# Lecture Notes: Reading a Helical Binder Against a Transcription-Factor Domain

The target is an HTH araC/xylS-type domain-containing protein from Streptomyces. Proteins of this family typically regulate transcription by binding DNA through helix-turn-helix motifs.

Target sequence: MTEHPQPASRSRQGVIEAIRWTEDHLDQKFNVEDLAIRAHVSRKTFQRHFHAVTGSAPLEWLIARRIDLAKHLLETTNLPIRAVARRSGFHGESLFRYHWRRLMGGTPSAWRTHRSKDQQSA

The starting design is a helical minibinder of 89 residues.

Starting sequence: MSLEEEIRDLLEEADRKIDKLARLMLASGETESPDDFLQNNPLGRRFLRAIDREDDEEPDEEEKRELRRGLERLIREVEEEERRRRRRQ

Predicted starting complex, target first:
């Protein structure tokens, strides 16, 4: 038990504030190091506290949130895939496609087309 | 097995092999993150190209065969690099 309430409480609060900031700024360019800086902790400390708060590693959590935003954009707009990637906060279309394939399978364009058919058929 | 299924299987295998190599390089400090590896390591960049398909232009059969061959080569090269690094520890 590593209870230094003031230091641990301050670090946890900083991480919680970074999470809230992230949810409002997913479309912006930043990485886990930037979030650690916002929380005033090292990257390793940020990762530990973030996992304690969310149950996830910060990078995987951020990628999942950005993919969720991309799904919303694909469903609600006709933006080209490059624009969906940018507005979801990915640093390039290739990384967006990679993480999309890993989390969703297939391609974003195929998913958009399939979703449109499914919604129309229902 | 269809060509599409072969490519899907190869992409999954390449992903696993690429992830394994990236983790070795993370542990050694040679890369800062999995995304850094994909963007900056030659093997990672080749994998991203294999993933990076334009949704508006589906590949024809010859393009699919080239992708299959490219993925087969990539997997072999990633395995060779992994083995080379493991021999050093």
């Amino acid at each position: 038990m590593t209870e230094h309430p003031q230091p641990a409480s301050r670090s946890r609060q900083g991480v919680i504030e970074a999470i809230r900031w992230t949810e409002d700024h997913l479309d912006q360019k930043f990485n886990v190091e930037d979030l650690a800086i916002r929380a005033h902790v090292s990257r390793k400390t940020f990762q530990r506290h973030f996992h304690a708060v969310t149950g996830s590693a910060p990078l995987e959590w951020l990628i999942a949130r950005r993919i969720d935003l991309a799904k919303h954009l694909l469903e609600t707009t006709n933006l080209p895939i490059r624009a969906v990637a940018r507005r979801s906060g990915f640093h390039g279309e290739s990384l967006f496609r990679y993480h999309w394939r890993r989390l969703m399978g297939g391609t974003p364009s195929a998913w958009r087309t399939h979703r449109s058919k499914d919604q129309q058929s229902a | 097995m269809s060509l599409e299924e072969e490519i899907r299987d190869l992409l999954e295998e390449a992903d696993r092999k690429i992830d394994k190599l990236a983790r070795l390089m993370l542990a050694s400090g040679e890369t800062e993150s999995p995304d850094d590896f994909l963007q900056n390591n030659p093997l990672g960049r080749r994998f991203l190209r294999a993933i990076d398909r334009e949704d508006d232009e589906e590949p024809d059969e010859e393009e699919k065969r080239e992708l299959r061959r490219g993925l087969e080569r990539l997997i072999r090269e990633v395995e060779e690099e992994e083995r080379r690094r493991r021999r050093r520890q």

All structures and binding effects described here are computed by a structure prediction model; none has been measured in the laboratory.

In the model, the binder lays its first three helices against the target, while helix 4 stays away from the contact surface. The target side is mostly helical and combines two kinds of chemistry. One is a greasy, aromatic patch built around Leu95 and Tyr98. The other is a strongly positive group, Arg97, Arg101 and Arg102, with Thr107 and Ser109 nearby.

The binder answers both. Its Leu38, Gln39, Phe47 and Leu48 cover the Leu95/Tyr98 patch, and Leu11 and Ile51 lie against the arginines. Its acids supply charge: Asp15 pairs with Arg101, while Asp52, Glu54 and Asp55 pair with Arg97. Asp35 hydrogen-bonds to His99.

Each mutant below is compared with the best design so far. Before reading each outcome, try to guess it.

## 1. D35N/R53I

Binder Asp35, in helix 2, packs against target Leu95 and hydrogen-bonds to His99. Arg53, in helix 3, has no steady contact with the target. The first substitution removes a negative charge, and the second replaces a positive side chain with a greasy one.

If D35N/R53I goes ahead, the best design so far is predicted to remain the better binder of the target, so it is kept. The model finds no reliable placement for the mutant. Losing the charge beside His99 may contribute, but the two substitutions are not separated.

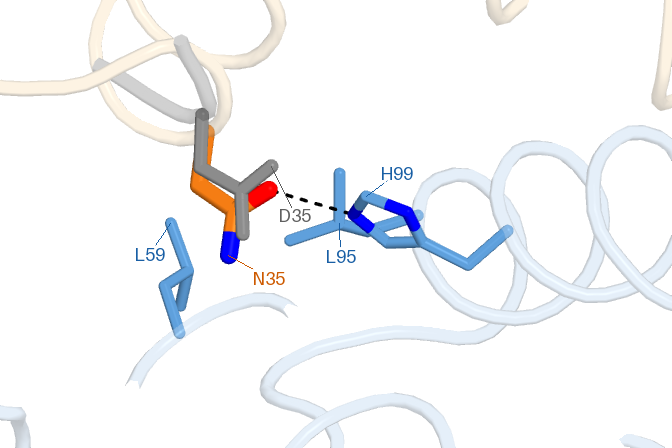
Close-up of D35N with target residues Leu59, Leu95 and His99, showing the old side chain in gray, the new one in orange and the target in blue. Only one of the repeated predictions is pictured each time, with dashes for its possible hydrogen bonds; a bond that most other predictions lack is treated as absent in the text.

## 2. D35H/F47M/E54D/D55N

Asp35 is substituted again, now along with three helix 3 residues. Phe47 packs on target Tyr98, Glu54 forms a salt bridge with Arg97, and Asp55 pairs with Arg97 while hydrogen-bonding to Thr107 and Ser109.

As a variant of the best design so far, this mutant is predicted to be a weaker binder, and it is set aside. Its pose is too uncertain to read contacts from. D35H and D55N both remove negative charge from a surface rich in arginine, which probably hurts, though no single substitution can be blamed.

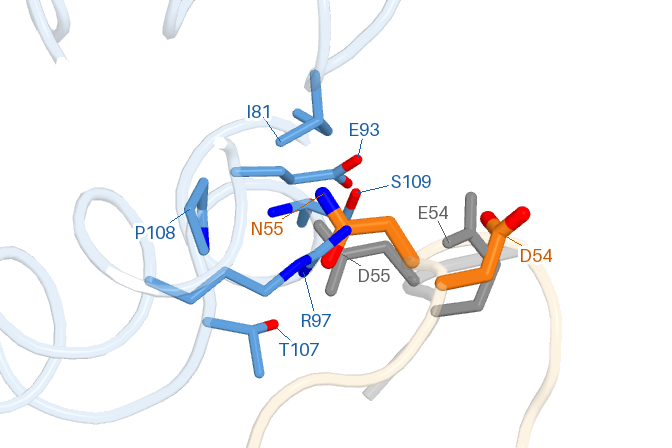
Close-up of E54D and D55N, laid onto the earlier design's pose, with target residues Arg97, Thr107 and Ser109 among those drawn.

## 3. R8A

Arg8 sits in helix 1 and only grazes target Arg101. Alanine removes both its length and its positive charge.

Predicted affinity after R8A stands above that of the best design so far, and the mutant is carried forward. Ala8 itself still makes only marginal contact with Arg101. The new contacts lie elsewhere: Glu54 now forms a salt bridge with Arg101, and Glu57 packs on Ser109. A plausible reason is relief of repulsion between two positive side chains.

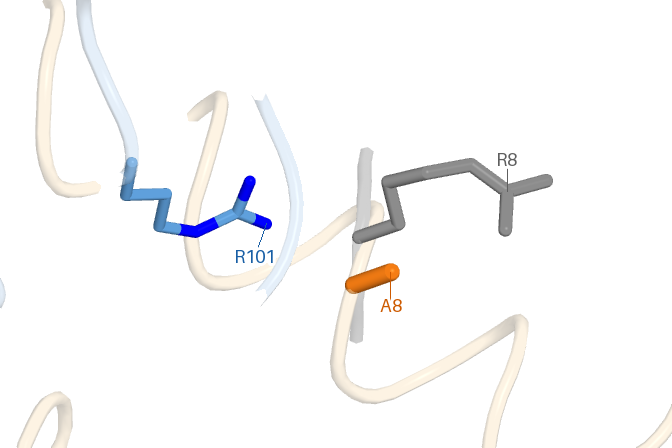
Close-up of R8A beside target residue Arg101.

## 4. L11V

Leu11, in helix 1, packs on target Arg101. Valine is also greasy, but shorter.

If L11V goes ahead, the best design so far is expected to be the better binder by a wide margin, so it stays. The mutant has no dependable predicted pose. Valine's smaller reach probably leaves the contact with Arg101 poorly filled.

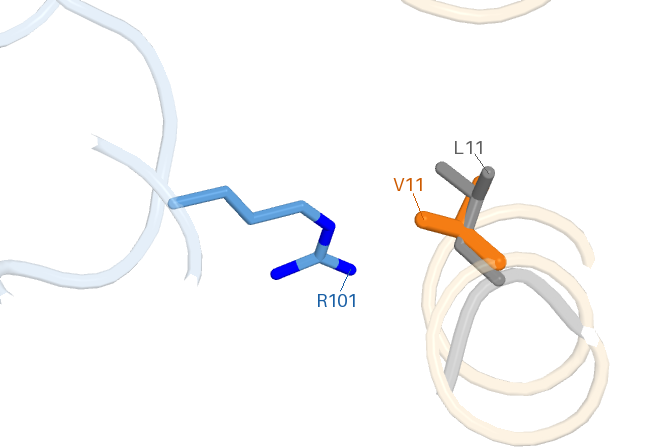
Close-up of L11V, laid onto the earlier design's pose, with target residue Arg101.

## 5. L48M

Leu48 lies in the middle of the helix 3 contact surface, where it packs on target Ser94 and Tyr98. Methionine is similar in size and still greasy, but unbranched.

As a variant of the best design so far, L48M is predicted to be a far weaker binder, and it is not kept. Again the model cannot settle on a binding mode. The likely lesson is that shape matters here as well as greasiness, since methionine retains the latter.

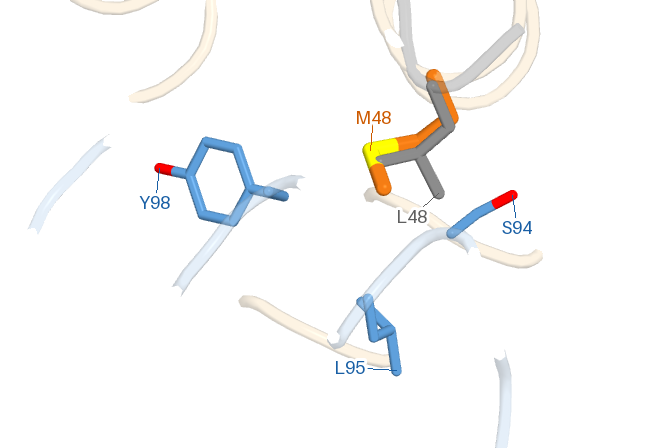
Close-up of L48M with target residues Ser94, Leu95 and Tyr98.

## 6. L11F/D35E/I51V

Three contact residues change together. Leu11 packs on target Arg101, Asp35 packs on Leu95 and hydrogen-bonds to His99, and Ile51 packs on Arg97.

Predicted affinity after L11F/D35E/I51V stands far below that of the best design so far, which remains in place. No trustworthy contacts emerge for the mutant. Phenylalanine may be too bulky for position 11, but the result belongs to the trio and cannot be divided among its members.

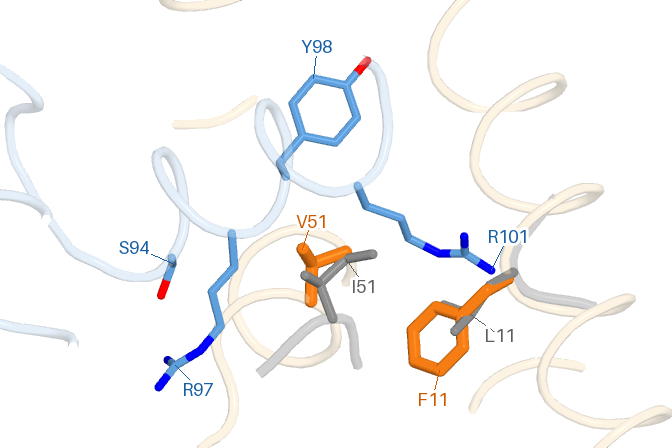
Close-up of L11F and I51V, laid onto the earlier design's pose, with target residues Ser94, Arg97, Tyr98 and Arg101.

## 7. E54S

Since R8A, Glu54 forms a salt bridge with target Arg101 and packs on Thr107. Serine is small and uncharged.

If E54S goes ahead, the best design so far is predicted to be the better binder, and it is retained. Ser54 makes no steady contact with the target, and the packing of Glu57 on Ser109 disappears too. With a single substitution the inference is fairly direct: the lost charge pairing with Arg101 likely costs binding.

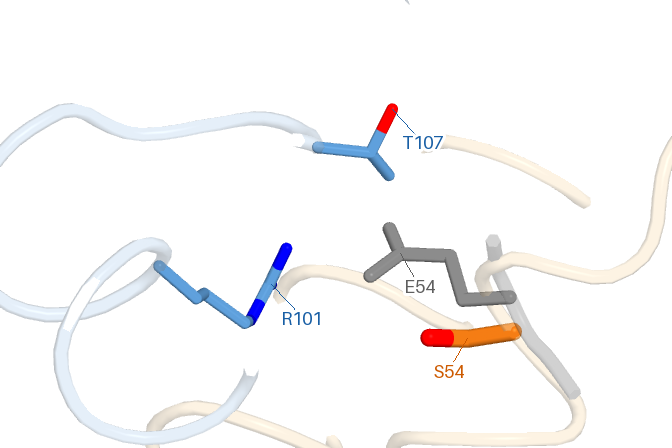
Close-up of E54S with target residues Arg101 and Thr107.

## 8. E12D/D15E/D19Q

These three substitutions lie along helix 1. In the current best, Glu12 makes only slight contact with target Arg101, Asp15 does little more with Tyr98, and Asp19 has no steady contact.

As a variant of the best design so far, this mutant is predicted to be a stronger binder, and it becomes the new best. Asp12 now forms a salt bridge with Arg101, Glu15 packs on Tyr98, and Gln19 hydrogen-bonds to Tyr98. Glu57 loses its packing on Ser109. Better engagement by helix 1 probably outweighs that loss, though the three contributions are not isolated.

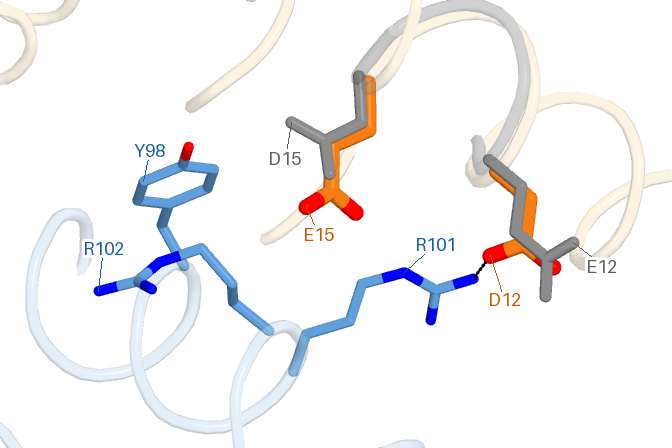
Close-up of E12D and D15E with target residues Tyr98, Arg101 and Arg102.

## 9. L11M

Position 11 returns, now on the improved background. Leu11 still packs on target Arg101, and methionine offers a longer, more flexible greasy chain.

Predicted affinity after L11M stands below that of the best design so far, so the substitution is not adopted. Met11 keeps no steady contact with the target. The lost packing on Arg101 is the likely cost.

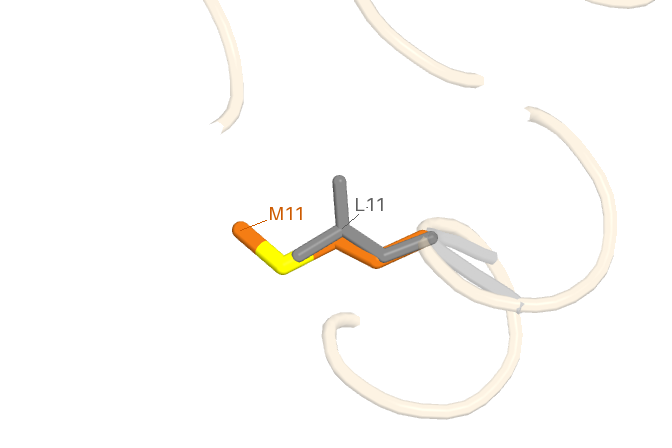
Close-up of L11M, with the old binder laid onto the new pose and no target residue close enough to be drawn.

## 10. Q39Y

Gln39, in helix 2, packs on target Leu95. Tyrosine is larger and aromatic.

If Q39Y goes ahead, the best design so far is expected to be the better binder, and it holds its place. Tyr39 packs on His91 instead of Leu95. Its added bulk probably fits less well here, so the new aromatic contact does not make up for the old one.

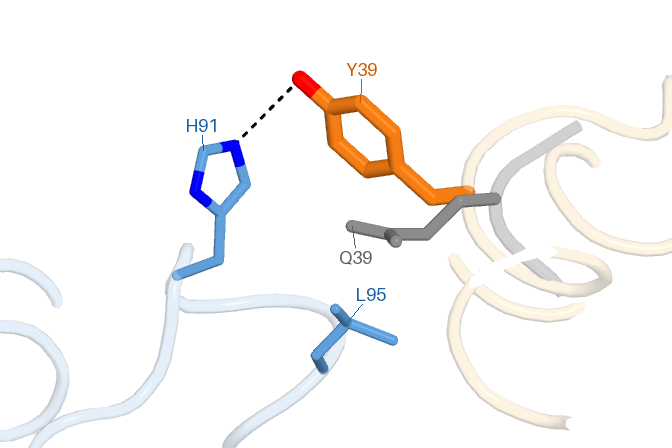
Close-up of Q39Y with target residues His91 and Leu95.

## 11. F47E

Phe47, in helix 3, packs on target Tyr98. Glutamate replaces an aromatic ring with a negative charge.

As a variant of the best design so far, F47E is predicted to be a much weaker binder, and it goes no further. The predicted complex is not reliable enough to assign new contacts. A charged side chain is probably a poor substitute for a greasy one against Tyr98, even with arginines in the neighborhood.

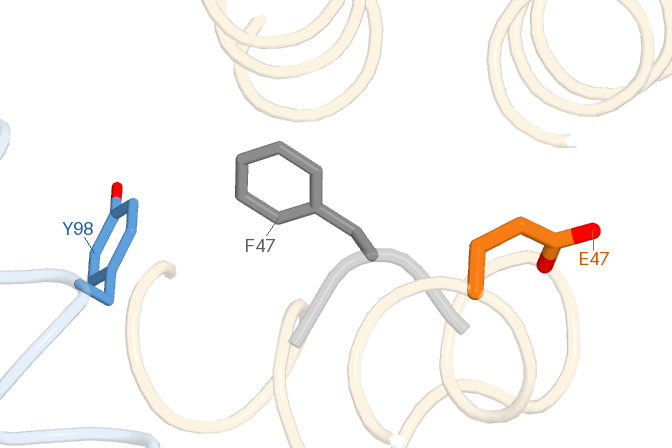
Close-up of F47E, laid onto the earlier design's pose, with target residue Tyr98.

## 12. L11M/I51V

L11M is tried again, this time with I51V. Leu11 packs on target Arg101 and Ile51 on Arg97.

Predicted affinity after L11M/I51V stands about level with that of the best design so far, which is left unchanged. Both new side chains keep their predecessors' contacts, and Glu15 gains a salt bridge with Arg101. Why that gain brings no predicted advantage is not clear from the contacts. Still, Met11 is evidently tolerated in this pairing.

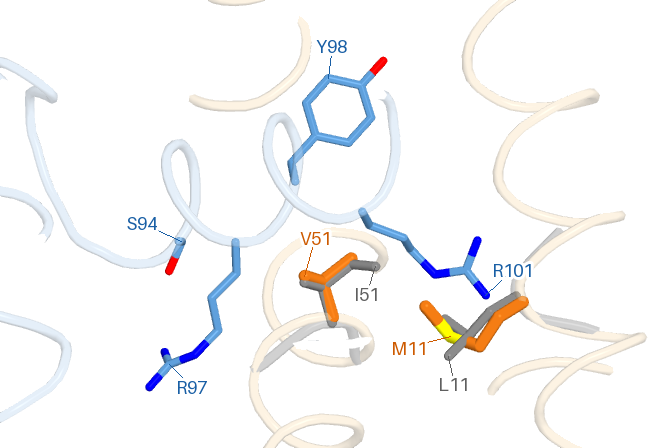
Close-up of L11M and I51V with target residues Ser94, Arg97, Tyr98 and Arg101.

## 13. M25A/D35E/I51V/D60T

Asp35 packs on target Leu95 and hydrogen-bonds to His99, and Ile51 packs on Arg97. Met25, in helix 1, and Asp60, in a loop, have no steady target contact.

If this mutant goes ahead, the best design so far is predicted to be roughly matched as a binder, and it stays the reference. Glu35 and Val51 reproduce the old contacts, while Ala25 and Thr60 remain uninvolved. Glu35 keeps the negative charge, which fits the similar result.

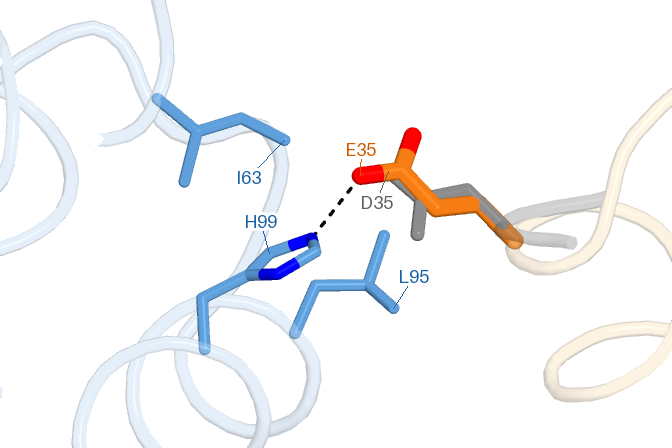
Close-up of D35E with target residues Ile63, Leu95 and His99.

## 14. L11M/F47M/I51V/E63Q

The pair from mutant 12 reappears with two additions. Leu11 packs on target Arg101, Phe47 on Tyr98 and Ile51 on Arg97, while Glu63, in helix 4, has no steady contact.

As a variant of the best design so far, this mutant is predicted to be a stronger binder, and it is carried forward. Met11 and Met47 keep the old contacts, Val51 adds packing on Tyr98, and Gln63 stays uninvolved. Gln19 loses its hydrogen bond to Tyr98. The contacts only partly explain the gain, and the credit belongs to the set.

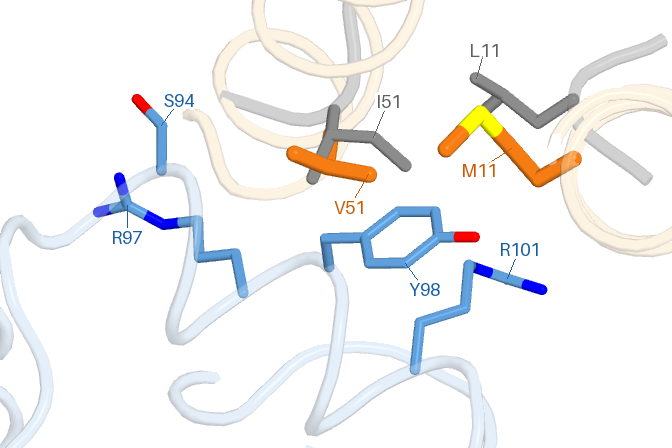
Close-up of L11M and I51V with target residues Ser94, Arg97, Tyr98 and Arg101.

## 15. E15M/R68I

Glu15, in helix 1, packs on target Tyr98 and Arg102 and hydrogen-bonds to the backbone of Arg102. Arg68, in helix 4, has no steady target contact.

Predicted affinity after E15M/R68I stands above that of the best design so far, and the mutant takes over. Met15 packs on Tyr98, Arg101 and Arg102, giving up the hydrogen bond. Ile68 still touches nothing on the target. Broader greasy packing by Met15 is a likely contributor, but R68I is not tested apart from it.

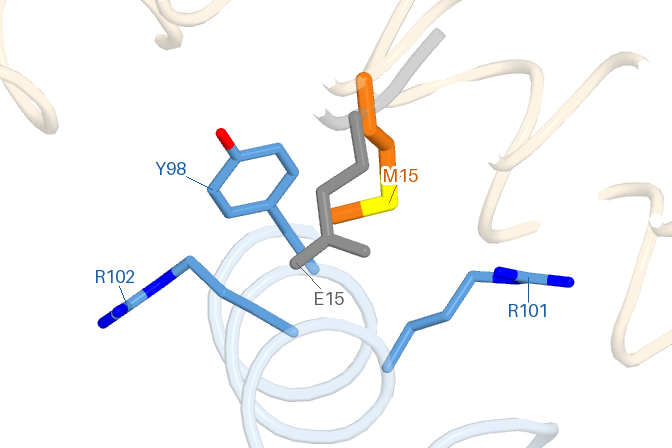
Close-up of E15M with target residues Tyr98, Arg101 and Arg102.

## 16. D35E/Q39Y/R65E

Asp35 packs on target Leu95 and hydrogen-bonds to His99, Gln39 also packs on Leu95, and Arg65, in helix 4, has no steady contact.

If D35E/Q39Y/R65E goes ahead, the best design so far is expected to be the better binder by far, so it is kept. Glu35 and Tyr39 still pack on Leu95, but the hydrogen bond to His99 is gone. Leu38 and Leu48 lose their packing on Leu95, and Asp55 loses its hydrogen bond to the backbone of Ser109. The backbone of Ala8 gains one to Arg101. Tyrosine's bulk may disturb the Leu95 contacts, but the substitutions are not separated.

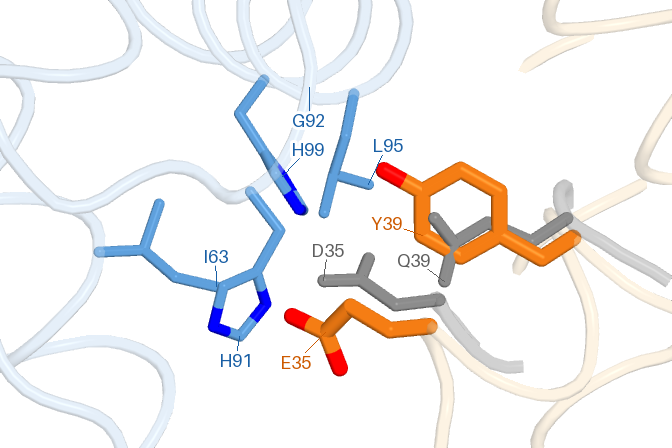
Close-up of D35E and Q39Y with target residues His91, Leu95 and His99 among those drawn.

## 17. L38G/Q39Y/L48M/V51E

Leu38 packs on target Leu95 and Tyr98, Gln39 on Leu95, Leu48 on Ser94, Leu95 and Tyr98, and Val51 on Arg97 and Tyr98.

As a variant of the best design so far, this mutant is predicted to be a far weaker binder, and it is dropped. Its placement on the target is unresolved. Glycine has no side chain to cover Leu95 and Tyr98, which likely adds to the damage done by the group as a whole.

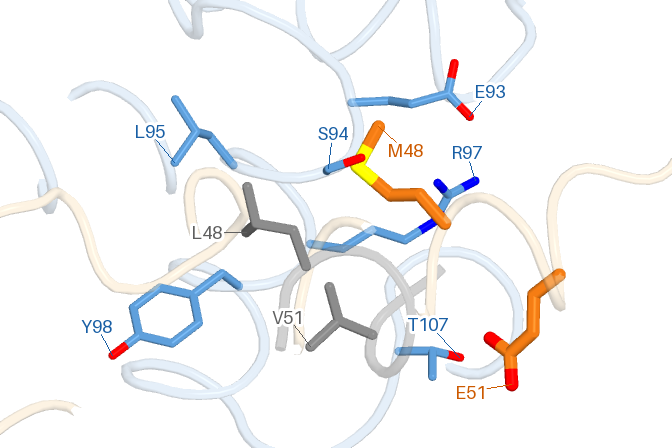
Close-up of L48M and V51E, laid onto the earlier design's pose, with target residues Ser94, Leu95, Arg97 and Tyr98 among those drawn.

## 18. D35R/E54D/D55E

Asp35 packs on target Leu95 and hydrogen-bonds to His99. Glu54 pairs with Arg101 and packs on it and Thr107. Asp55 pairs with Arg97, packs on it and Thr107, and hydrogen-bonds to Thr107 and Ser109, including the backbone of Ser109.

Predicted affinity after D35R/E54D/D55E stands far below that of the best design so far, which is retained. The model gives no firm picture of the new contacts. D35R reverses a charge, while E54D and D55E keep theirs but change length. Any of these may matter.

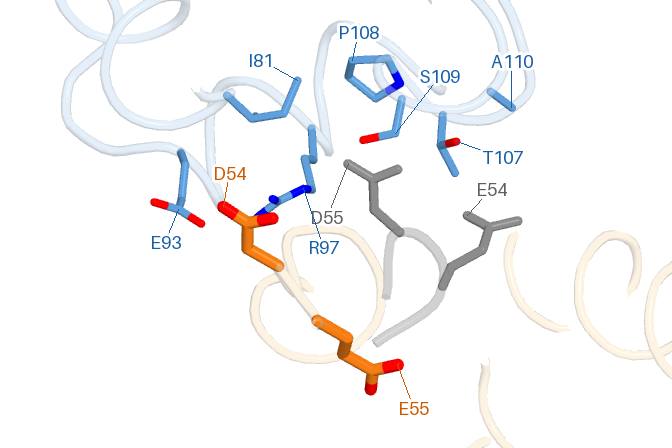
Close-up of E54D and D55E, laid onto the earlier design's pose, with target residues Arg97, Thr107 and Ser109 among those drawn.

## 19. D12W/I18W/M47L/L48S

Asp12 forms a salt bridge with target Arg101, Ile18 makes marginal contact with Tyr98, Met47 packs on Tyr98, and Leu48 packs on Ser94, Leu95 and Tyr98.

If this mutant goes ahead, the best design so far is predicted to be much the better binder, and it remains in place. No new contact can be assigned with confidence. The group removes a charge facing Arg101 and puts a small polar serine where leucine covers the greasy patch; both plausibly hurt.

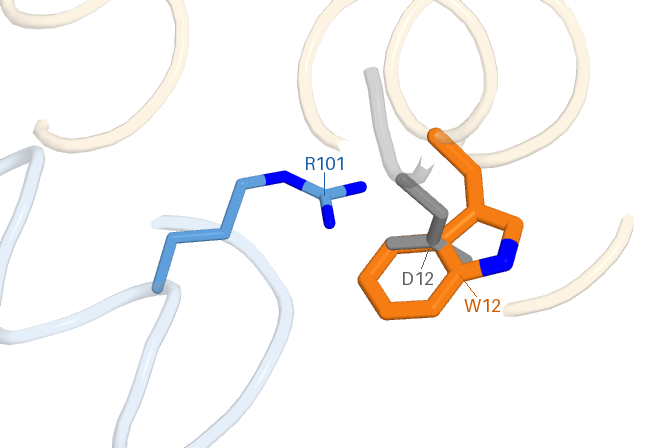
Close-up of D12W, laid onto the earlier design's pose, with target residue Arg101.

## The final design

The overall best is the mutant from section 15, which carries every adopted substitution: R8A, L11M, E12D, D15M, D19Q, F47M, I51V, E63Q and R68I. It is predicted to bind far more strongly than the starting design, and its modelled interface is confident.

Final sequence: MSLEEEIADLMDEAMRKIQKLARLMLASGETESPDDFLQNNPLGRRMLRAVDREDDEEPDEEQKRELIRGLERLIREVEEEERRRRRRQ

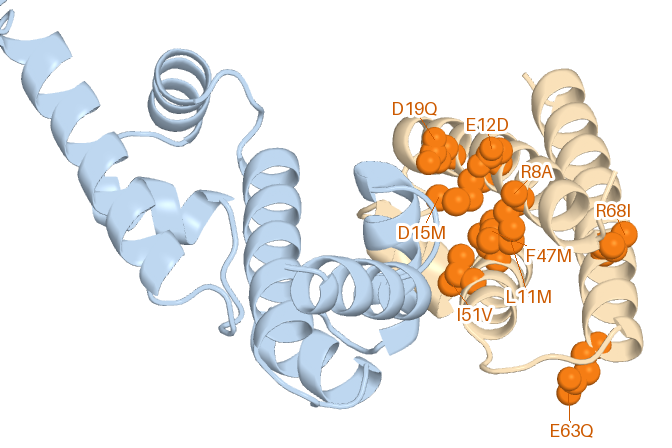
The whole final complex, with the target in pale blue, the binder in pale orange and the side chains that differ from the start as orange spheres.

## What this target wants from a binder

The predictions favor a binder that serves two neighboring surfaces at once. Against target Leu95 and Tyr98 they favor greasy side chains. Leu48 is the most exacting position: even methionine alone is predicted to be far worse. Leu38 belongs to the same patch, although its loss is seen only within a group. Position 47 accepts phenylalanine or, in the final background, methionine, but not glutamate. Gln39 is preferred to tyrosine, which does worse alone and in groups.

Against Arg97 and Arg101, the predictions favor acids. Asp12 and Glu54 face Arg101, while Asp52 and Asp55 face Arg97. Replacing Glu54 with serine is costly on its own; changes at positions 12 and 55 fail only in company, so their individual weight is less certain. Asp52 is never varied, and it also sits close to the like-charged target Glu93. Extra positive charge near Arg101 is best avoided, as R8A suggests.

Not every residue beside an arginine needs a charge. Met15 packs across Tyr98, Arg101 and Arg102 in the final design. Position 51 accepts isoleucine or valine, while position 11 depends on context: valine fails alone, and methionine does worse alone but is tolerated alongside I51V.

At position 35, beside Leu95 and His99, an acid is the safest choice. Aspartate is kept throughout, glutamate gives mixed results in groups, and asparagine, histidine and arginine appear only in weaker mutants. The broader lesson is to match charge to the arginines, fit greasy shapes closely to Leu95 and Tyr98, and test grouped substitutions separately before assigning credit.